# Substitutions in a minibinder against prefoldin subunit alpha

The starting design was an 85-residue, three-helix minibinder that lay across helices and strands of prefoldin subunit alpha from Nitrososphaerota. All structures and binding effects described here were computed, and none was measured.

Target sequence: MNVDQQTQVLLQQMKQLESYLTDIGNRENMAMNAIVESRAAVRATEILNNTSAEEILFPIGSGLLTKIGDKSTFFVNIGAGVTIEKNEEEVKEFLNERIKDIEKSIQALSTQKQDMAQQYNSIRAALNNIVQGQQDVRQS

Starting design: SAAGRFGPVDQKPSKGQKKVLQQLYDIRIDADEERDRNRQAMIARLEKLGEPWSLEHARQLKEQLAEFREYVRDFKAWFKELMSQ

Computed backbone of the complex, before any changes:
């Protein structure tokens, strides 16, 4: 493989890694914000534990709507336009499990990002070595 | 519409319900402010990196941030109207 072909392969690999890094970054940002929203929803369910009387719908986050009334009940959007009713204890377990899953995803994304960033840096170093070798020859 | 995203605005909450609604609102606004800061921090990191791909990603996040800020503005307006009932 000549120098021009080697350079083209490395450039293509860098483009693929850039696409992966962008995707990972988007997924990290979404996951970080989903945790913030889910933790806020947990705090909201704890406030509603002692609320009485008349129904008011309020969006507490994470696809949850609360009905402020004698029994704190929550409506959970599970997809496809389907909403199911849960009590406080069921909602807290749902949210805590969701938080655990998101935390696992963030750790996995962080590991993937570190690995791909290492590969990206290695390819940049290889390209720099090719360029430096060409400059050394031209100066001699 | 605001009713489809946040709920009916004409729910006529009682004085006691308004106290609870205010607490829920404060929690939600704090969370939305943290989400705003998270996006701003990501944008800043991508711009500092300075690569063409990172700058394009930063541009996409800026668009998402603008949409999020509009959503928060609409939420605040909805809440103000709810509380005026």
């Amino acid at each position: 493989m000549n120098v021009d072909q080697q350079t083209q392969v490395l450039l293509q690999q860098m483009k693929q890694l850039e696409s992966y890094l962008t995707d990972i970054g988007n997924r990290e940002n979404m996951a970080m914000n989903a945790i913030v929203e889910s933790r806020a929803a947990v705090r909201a369910t704890e406030i509603l534990n002692n609320t009485s009387a008349e129904e008011i719908l309020f969006p507490i986050g994470s696809g949850l709507l609360t009905k402020i009334g004698d029994k704190s009940t929550f409506f959970v959007n599970i997809g496809a336009g389907v909403t199911i009713e849960k009590n406080e204890e069921e909602v807290k377990e749902f949210l805590n499990e969701r938080i655990k899953d998101i935390e696992k995803s963030i750790q996995a994304l962080s590991t993937q990002k570190q690995d791909m960033a290492q590969q990206y840096n290695s390819i940049r170093a290889a390209l720099n070595n090719i360029v430096q070798g060409q400059q050394d020859v031209r100066q001699s | 519409s605001a009713a489809g995203r946040f709920g009916p605005v004409d729910q006529k909450p009682s004085k006691g319900q308004k106290k609870v609604l205010q607490q829920l609102y404060d929690i939600r606004i704090d969370a939305d402010e943290e989400r705003d800061r998270n996006r701003q921090a990501m944008i800043a990191r991508l711009e500092k990196l300075g690569e063409p791909w990172s700058l394009e990603h930063a541009r996409q996040l800026k668009e998402q941030l603008a949409e999020f800020r509009e959503y928060v503005r609409d939420f605040k307006a909805w809440f103000k109207e709810l509380m005026s009932q």

Binder helix 2 supplied much of the interface, with V20, L21, L24 and I27 covering a hydrophobic surface that included target I47, L48, I56, F58 and I68. From helix 3, F75, W78 and F79 surrounded target F58. Binder R35 and N38 met the more polar surface at target N33, while binder W53 and H57 lay between target E18 and N26.

Each variant was compared with its parent sequence, the best design up to that point.

## M to R at position 42

Substituting M to R at position 42 left predicted binding about the same. In helix 2, methionine had only grazed target E28 and N29, whereas arginine packed against both and formed a salt bridge with E28. Its proximity to the positive target K113, and a lost hydrogen bond from binder N38 to target N33, may have offset that gain.

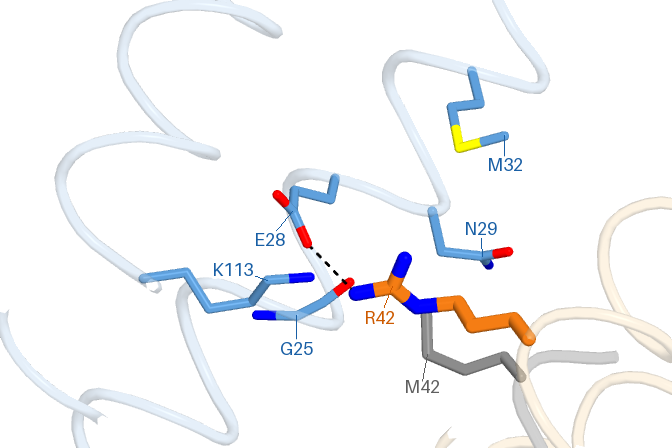
M to R at position 42, with the old side chain gray, the new one orange, and target residues including E28, N29 and K113 blue. Here and below, any dashes link polar atoms that lie close in one sampled model; the discussion ignores those that don't recur across predictions.

## Q to F at position 11

Predicted binding changed little with Q to F at position 11. This loop residue still touched target I56 but gave up its packing and backbone hydrogen bond with target L57. Neighboring contacts loosened while helix 2 gained others, possibly in compensation.

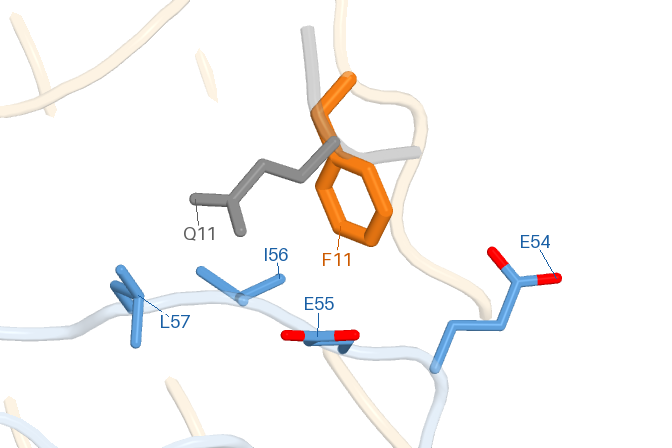
Q to F at position 11, beside target I56 and L57.

## I to Y at position 27

With I to Y at position 27, predicted binding was far weaker. The helix 2 isoleucine had fitted against target A40, R43 and I47. A larger ring may not fit there, although the variant could not be placed reliably enough to show this.

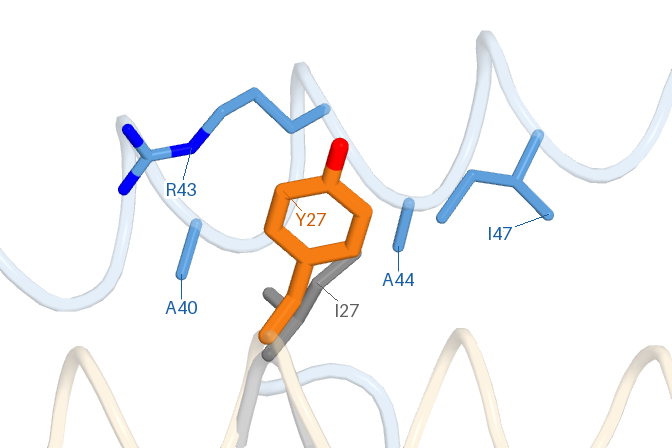
I to Y at position 27, with target A40, R43, A44 and I47.

## R to F at position 39

The substitution R to F at position 39 had no clear effect on predicted binding. Both side chains only brushed target N29 and N33 from helix 2, so little was lost or gained.

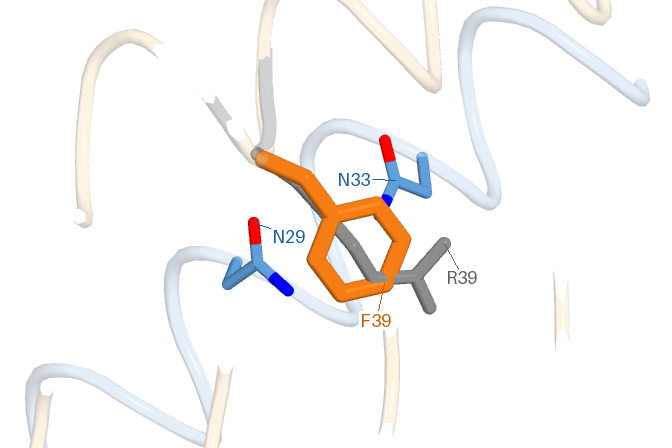
R to F at position 39, near target N29 and N33.

## N to S at position 38

Predicted binding held steady after N to S at position 38. The shorter serine lost the hydrogen bond to target N33, but binder R35, a turn away on helix 2, formed one and may have compensated.

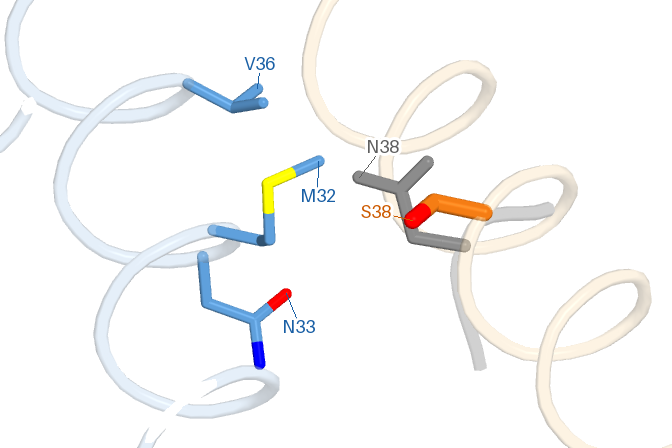
N to S at position 38, with target M32, N33 and V36.

## Q to L at position 23 and W to M at position 53

Combining Q to L at position 23 with W to M at position 53 weakened predicted binding. Leucine kept little of the glutamine's contact with target I47, and methionine touched target S19 where the broad tryptophan ring had covered E18 and L21. Binder E51 also lost its salt bridge to target R124, and binder H57 its hydrogen bond to target N26. Either substitution could have been responsible.

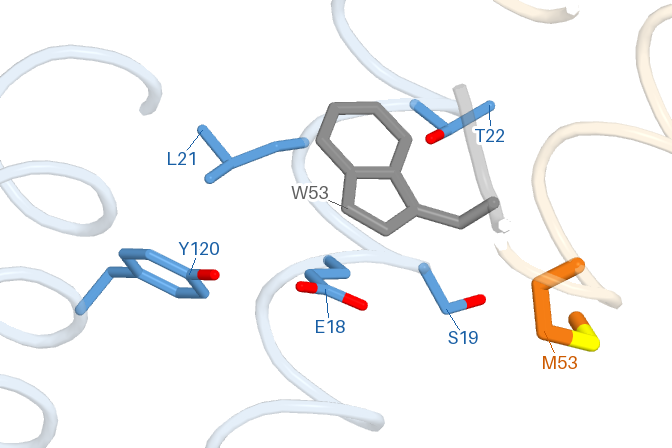
W to M at position 53, near target E18, S19 and L21.

## V to M at position 20 and I to W at position 27

Predicted binding was far weaker for V to M at position 20 together with I to W at position 27. Valine had rested on target T51 and I68, and isoleucine on target A40, R43 and I47. No dependable model of the new complex emerged. Crowding at position 27 would fit the tyrosine result, but methionine may also have contributed.

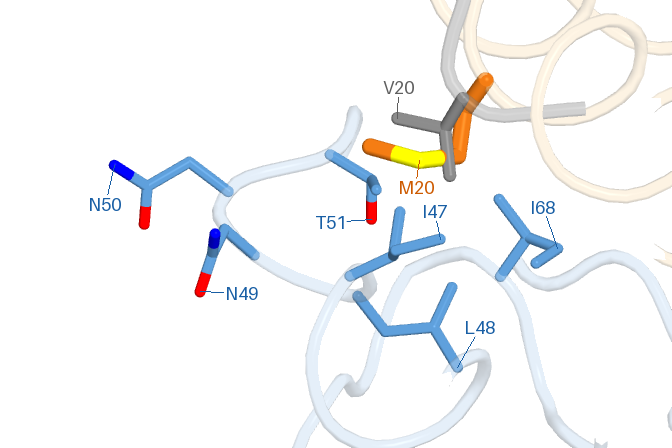
V to M at position 20, with target T51 and I68.

## Q to N at position 17 and W to H at position 53

The pair Q to N at position 17 and W to H at position 53 roughly matched the parent sequence in predicted binding. Asparagine traded contacts with target E54 and I56 for a hydrogen bond to target S52. Histidine preserved packing on target E18 and L21 and added a backbone hydrogen bond with T22, suggesting that a smaller ring could serve here.

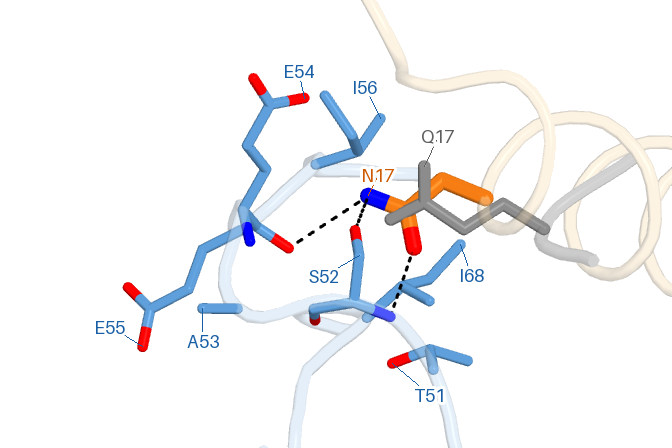
Q to N at position 17, beside target S52, E54 and I56.

## A to L at position 31 and H to N at position 57

Weaker predicted binding followed A to L at position 31 with H to N at position 57. Alanine had lightly touched target V36 and A40, while histidine had contacted target T22, G25 and N26. Leucine may have crowded helix 2, but the variant's placement was uncertain and neither substitution was tested alone.

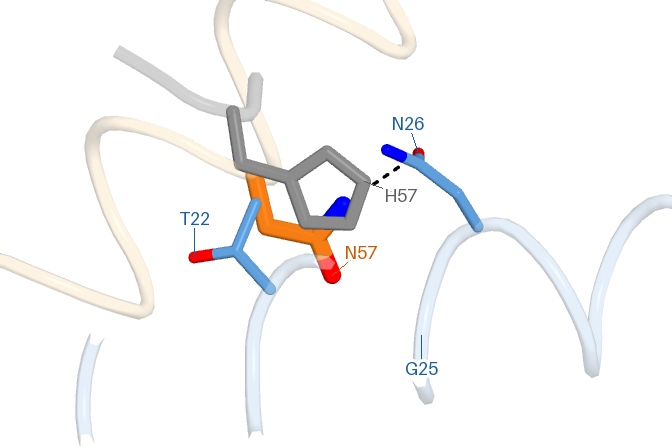
H to N at position 57, with target T22, G25 and N26.

## D to E at positions 30 and 74

Substituting D to E at positions 30 and 74 left predicted binding essentially unchanged. The longer binder E30 reached target R43 to form a salt bridge, while position 74 still made no lasting contact. Exposed salt bridges often add little, which may apply here.

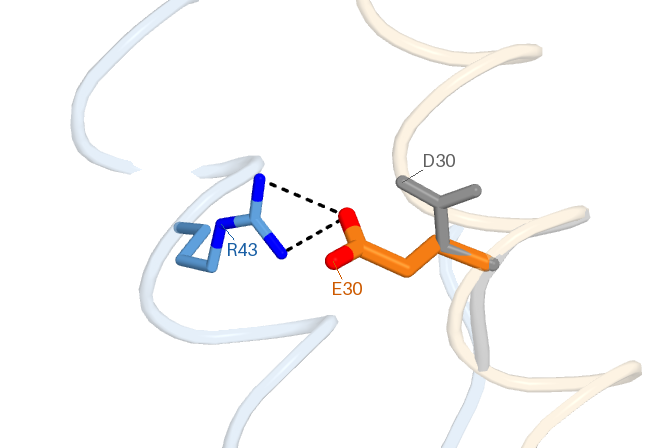
D to E at position 30, beside target R43.

## S to T at position 14

The loop substitution S to T at position 14 was neutral for predicted binding. Serine had no stable target contact, and threonine only skimmed target E54. The starting design remained the parent sequence.

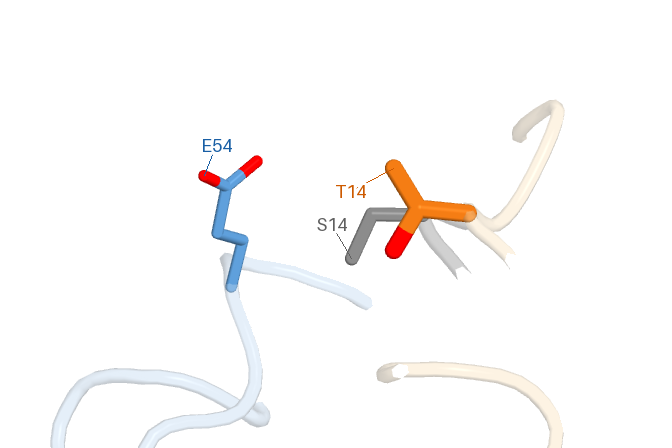
S to T at position 14, near target E54.

## R to Q at position 39

Predicted binding became stronger with R to Q at position 39. Glutamine formed a hydrogen bond to target N29, which arginine and phenylalanine had hardly engaged, so its amide probably suited this asparagine-rich surface. Binder R35 took over the hydrogen bond to target N33 from binder N38 and gained packing on target E37. This variant became the parent sequence.

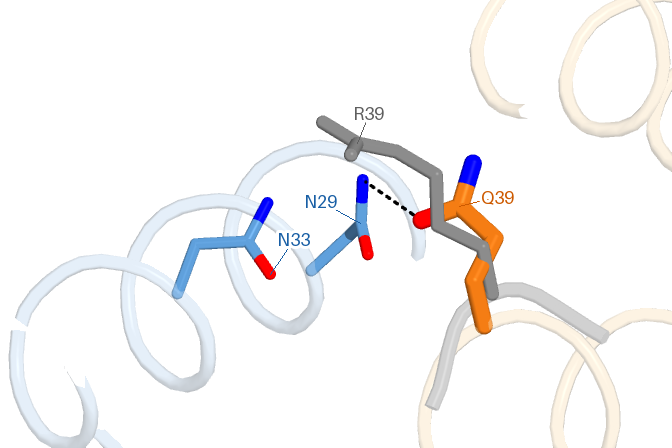
R to Q at position 39, with target N29 and N33.

## M to R at position 42, alongside Q39

In the new parent sequence, M to R at position 42 again made little difference to predicted binding. Arginine added a hydrogen bond to target N29 and packing on M32. Binder R35 lost its hydrogen bond to target N33, however, perhaps cancelling the benefit.

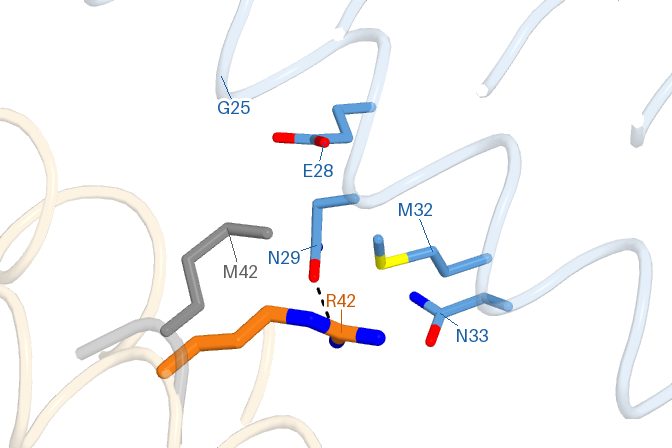
M to R at position 42, near target N29, M32 and N33.

## R to H at position 35 and F to I at position 75

Together, R to H at position 35 and F to I at position 75 gave weaker predicted binding. Histidine held on to target N33 but lost packing on V36 and E37 and the salt bridge to E37. Isoleucine lost the aromatic contact with target F58 and scarcely reached P59. Losses at either position could explain the result.

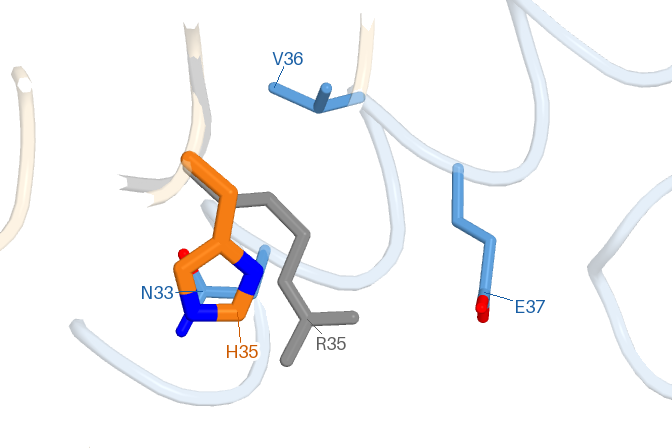
R to H at position 35, with target N33, V36 and E37.

## H to V at position 57

Substituting H to V at position 57 strengthened predicted binding. Valine kept the packing on target T22 and G25 but not the hydrogen bond to N26. Binder Q60 now supplied that bond, and binder L61 reached target N29, suggesting that a compact side chain let helix 3 settle more favorably. V57 was carried forward with Q39.

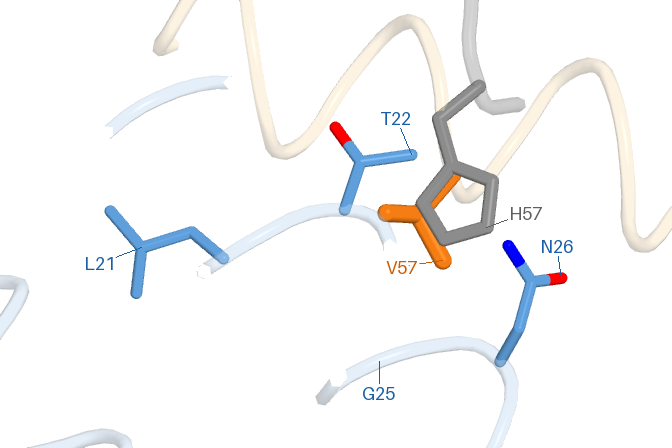
H to V at position 57, beside target T22, G25 and N26.

## M to R at position 42 and P to K at position 52

With M to R at position 42 and P to K at position 52, predicted binding was stronger. Arginine replaced methionine's packing on target N29 with hydrogen bonds to N29 and N33 and packing on M32. Early in helix 3, lysine rested against target E18, which proline had only grazed. Binder Q39 also gained a hydrogen bond to target N33.

Both substitutions were kept. R42 had been neutral twice but was never tested singly in the V57 parent sequence, so the gain could not be assigned to either.

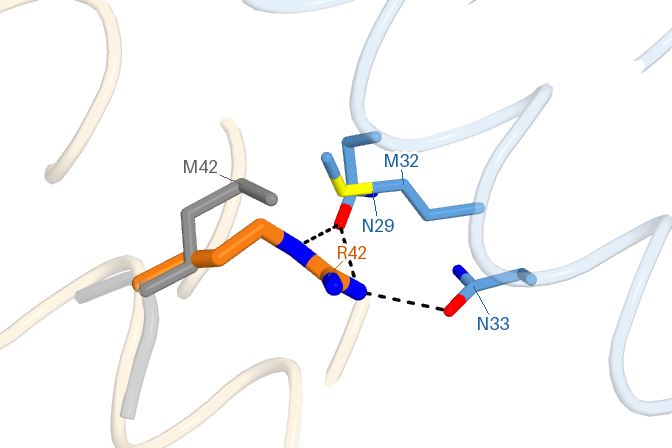
M to R at position 42, with target N29, M32 and N33.

## The design with Q39, R42, K52 and V57

This last variant was the best overall, with a confidently modelled interface and far stronger predicted binding than the starting design.

Final design: SAAGRFGPVDQKPSKGQKKVLQQLYDIRIDADEERDRNQQARIARLEKLGEKWSLEVARQLKEQLAEFREYVRDFKAWFKELMSQ

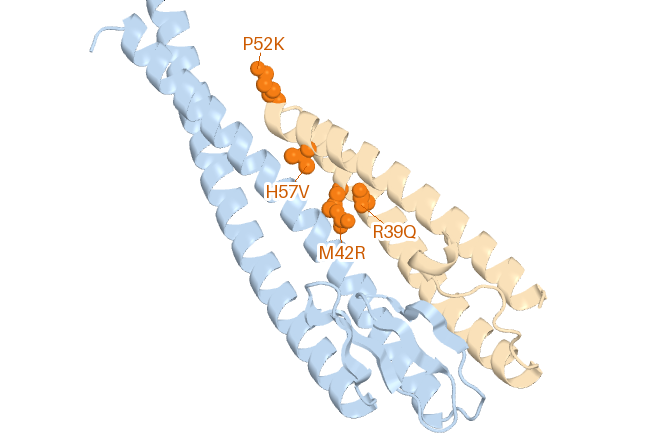
The final complex, with the target pale blue, the binder pale orange, and side chains that differ from the start as orange spheres.

## What the predictions favored

The favored designs retained a hydrophobic center: aliphatic binder V20, L21, L24 and I27, with aromatic F75, W78 and F79 around target F58. Much of this rested on modelled contacts, since positions 21, 24, 78 and 79 were never varied. Opposite target N29, N33 and E37, the predictions favored hydrogen-bonding side chains, namely Q39, the retained R35, and R42 in combination with K52. On helix 3, they favored compact valine at position 57 and were consistent with keeping a ring at 53.

The clearest thing to avoid was a bulky aromatic residue at position 27. Binder L23 with M53, L31 with N57, and H35 with I75 were also disfavored, though tested only as pairs. An added salt bridge to target E28 or R43 was not enough to strengthen predicted binding.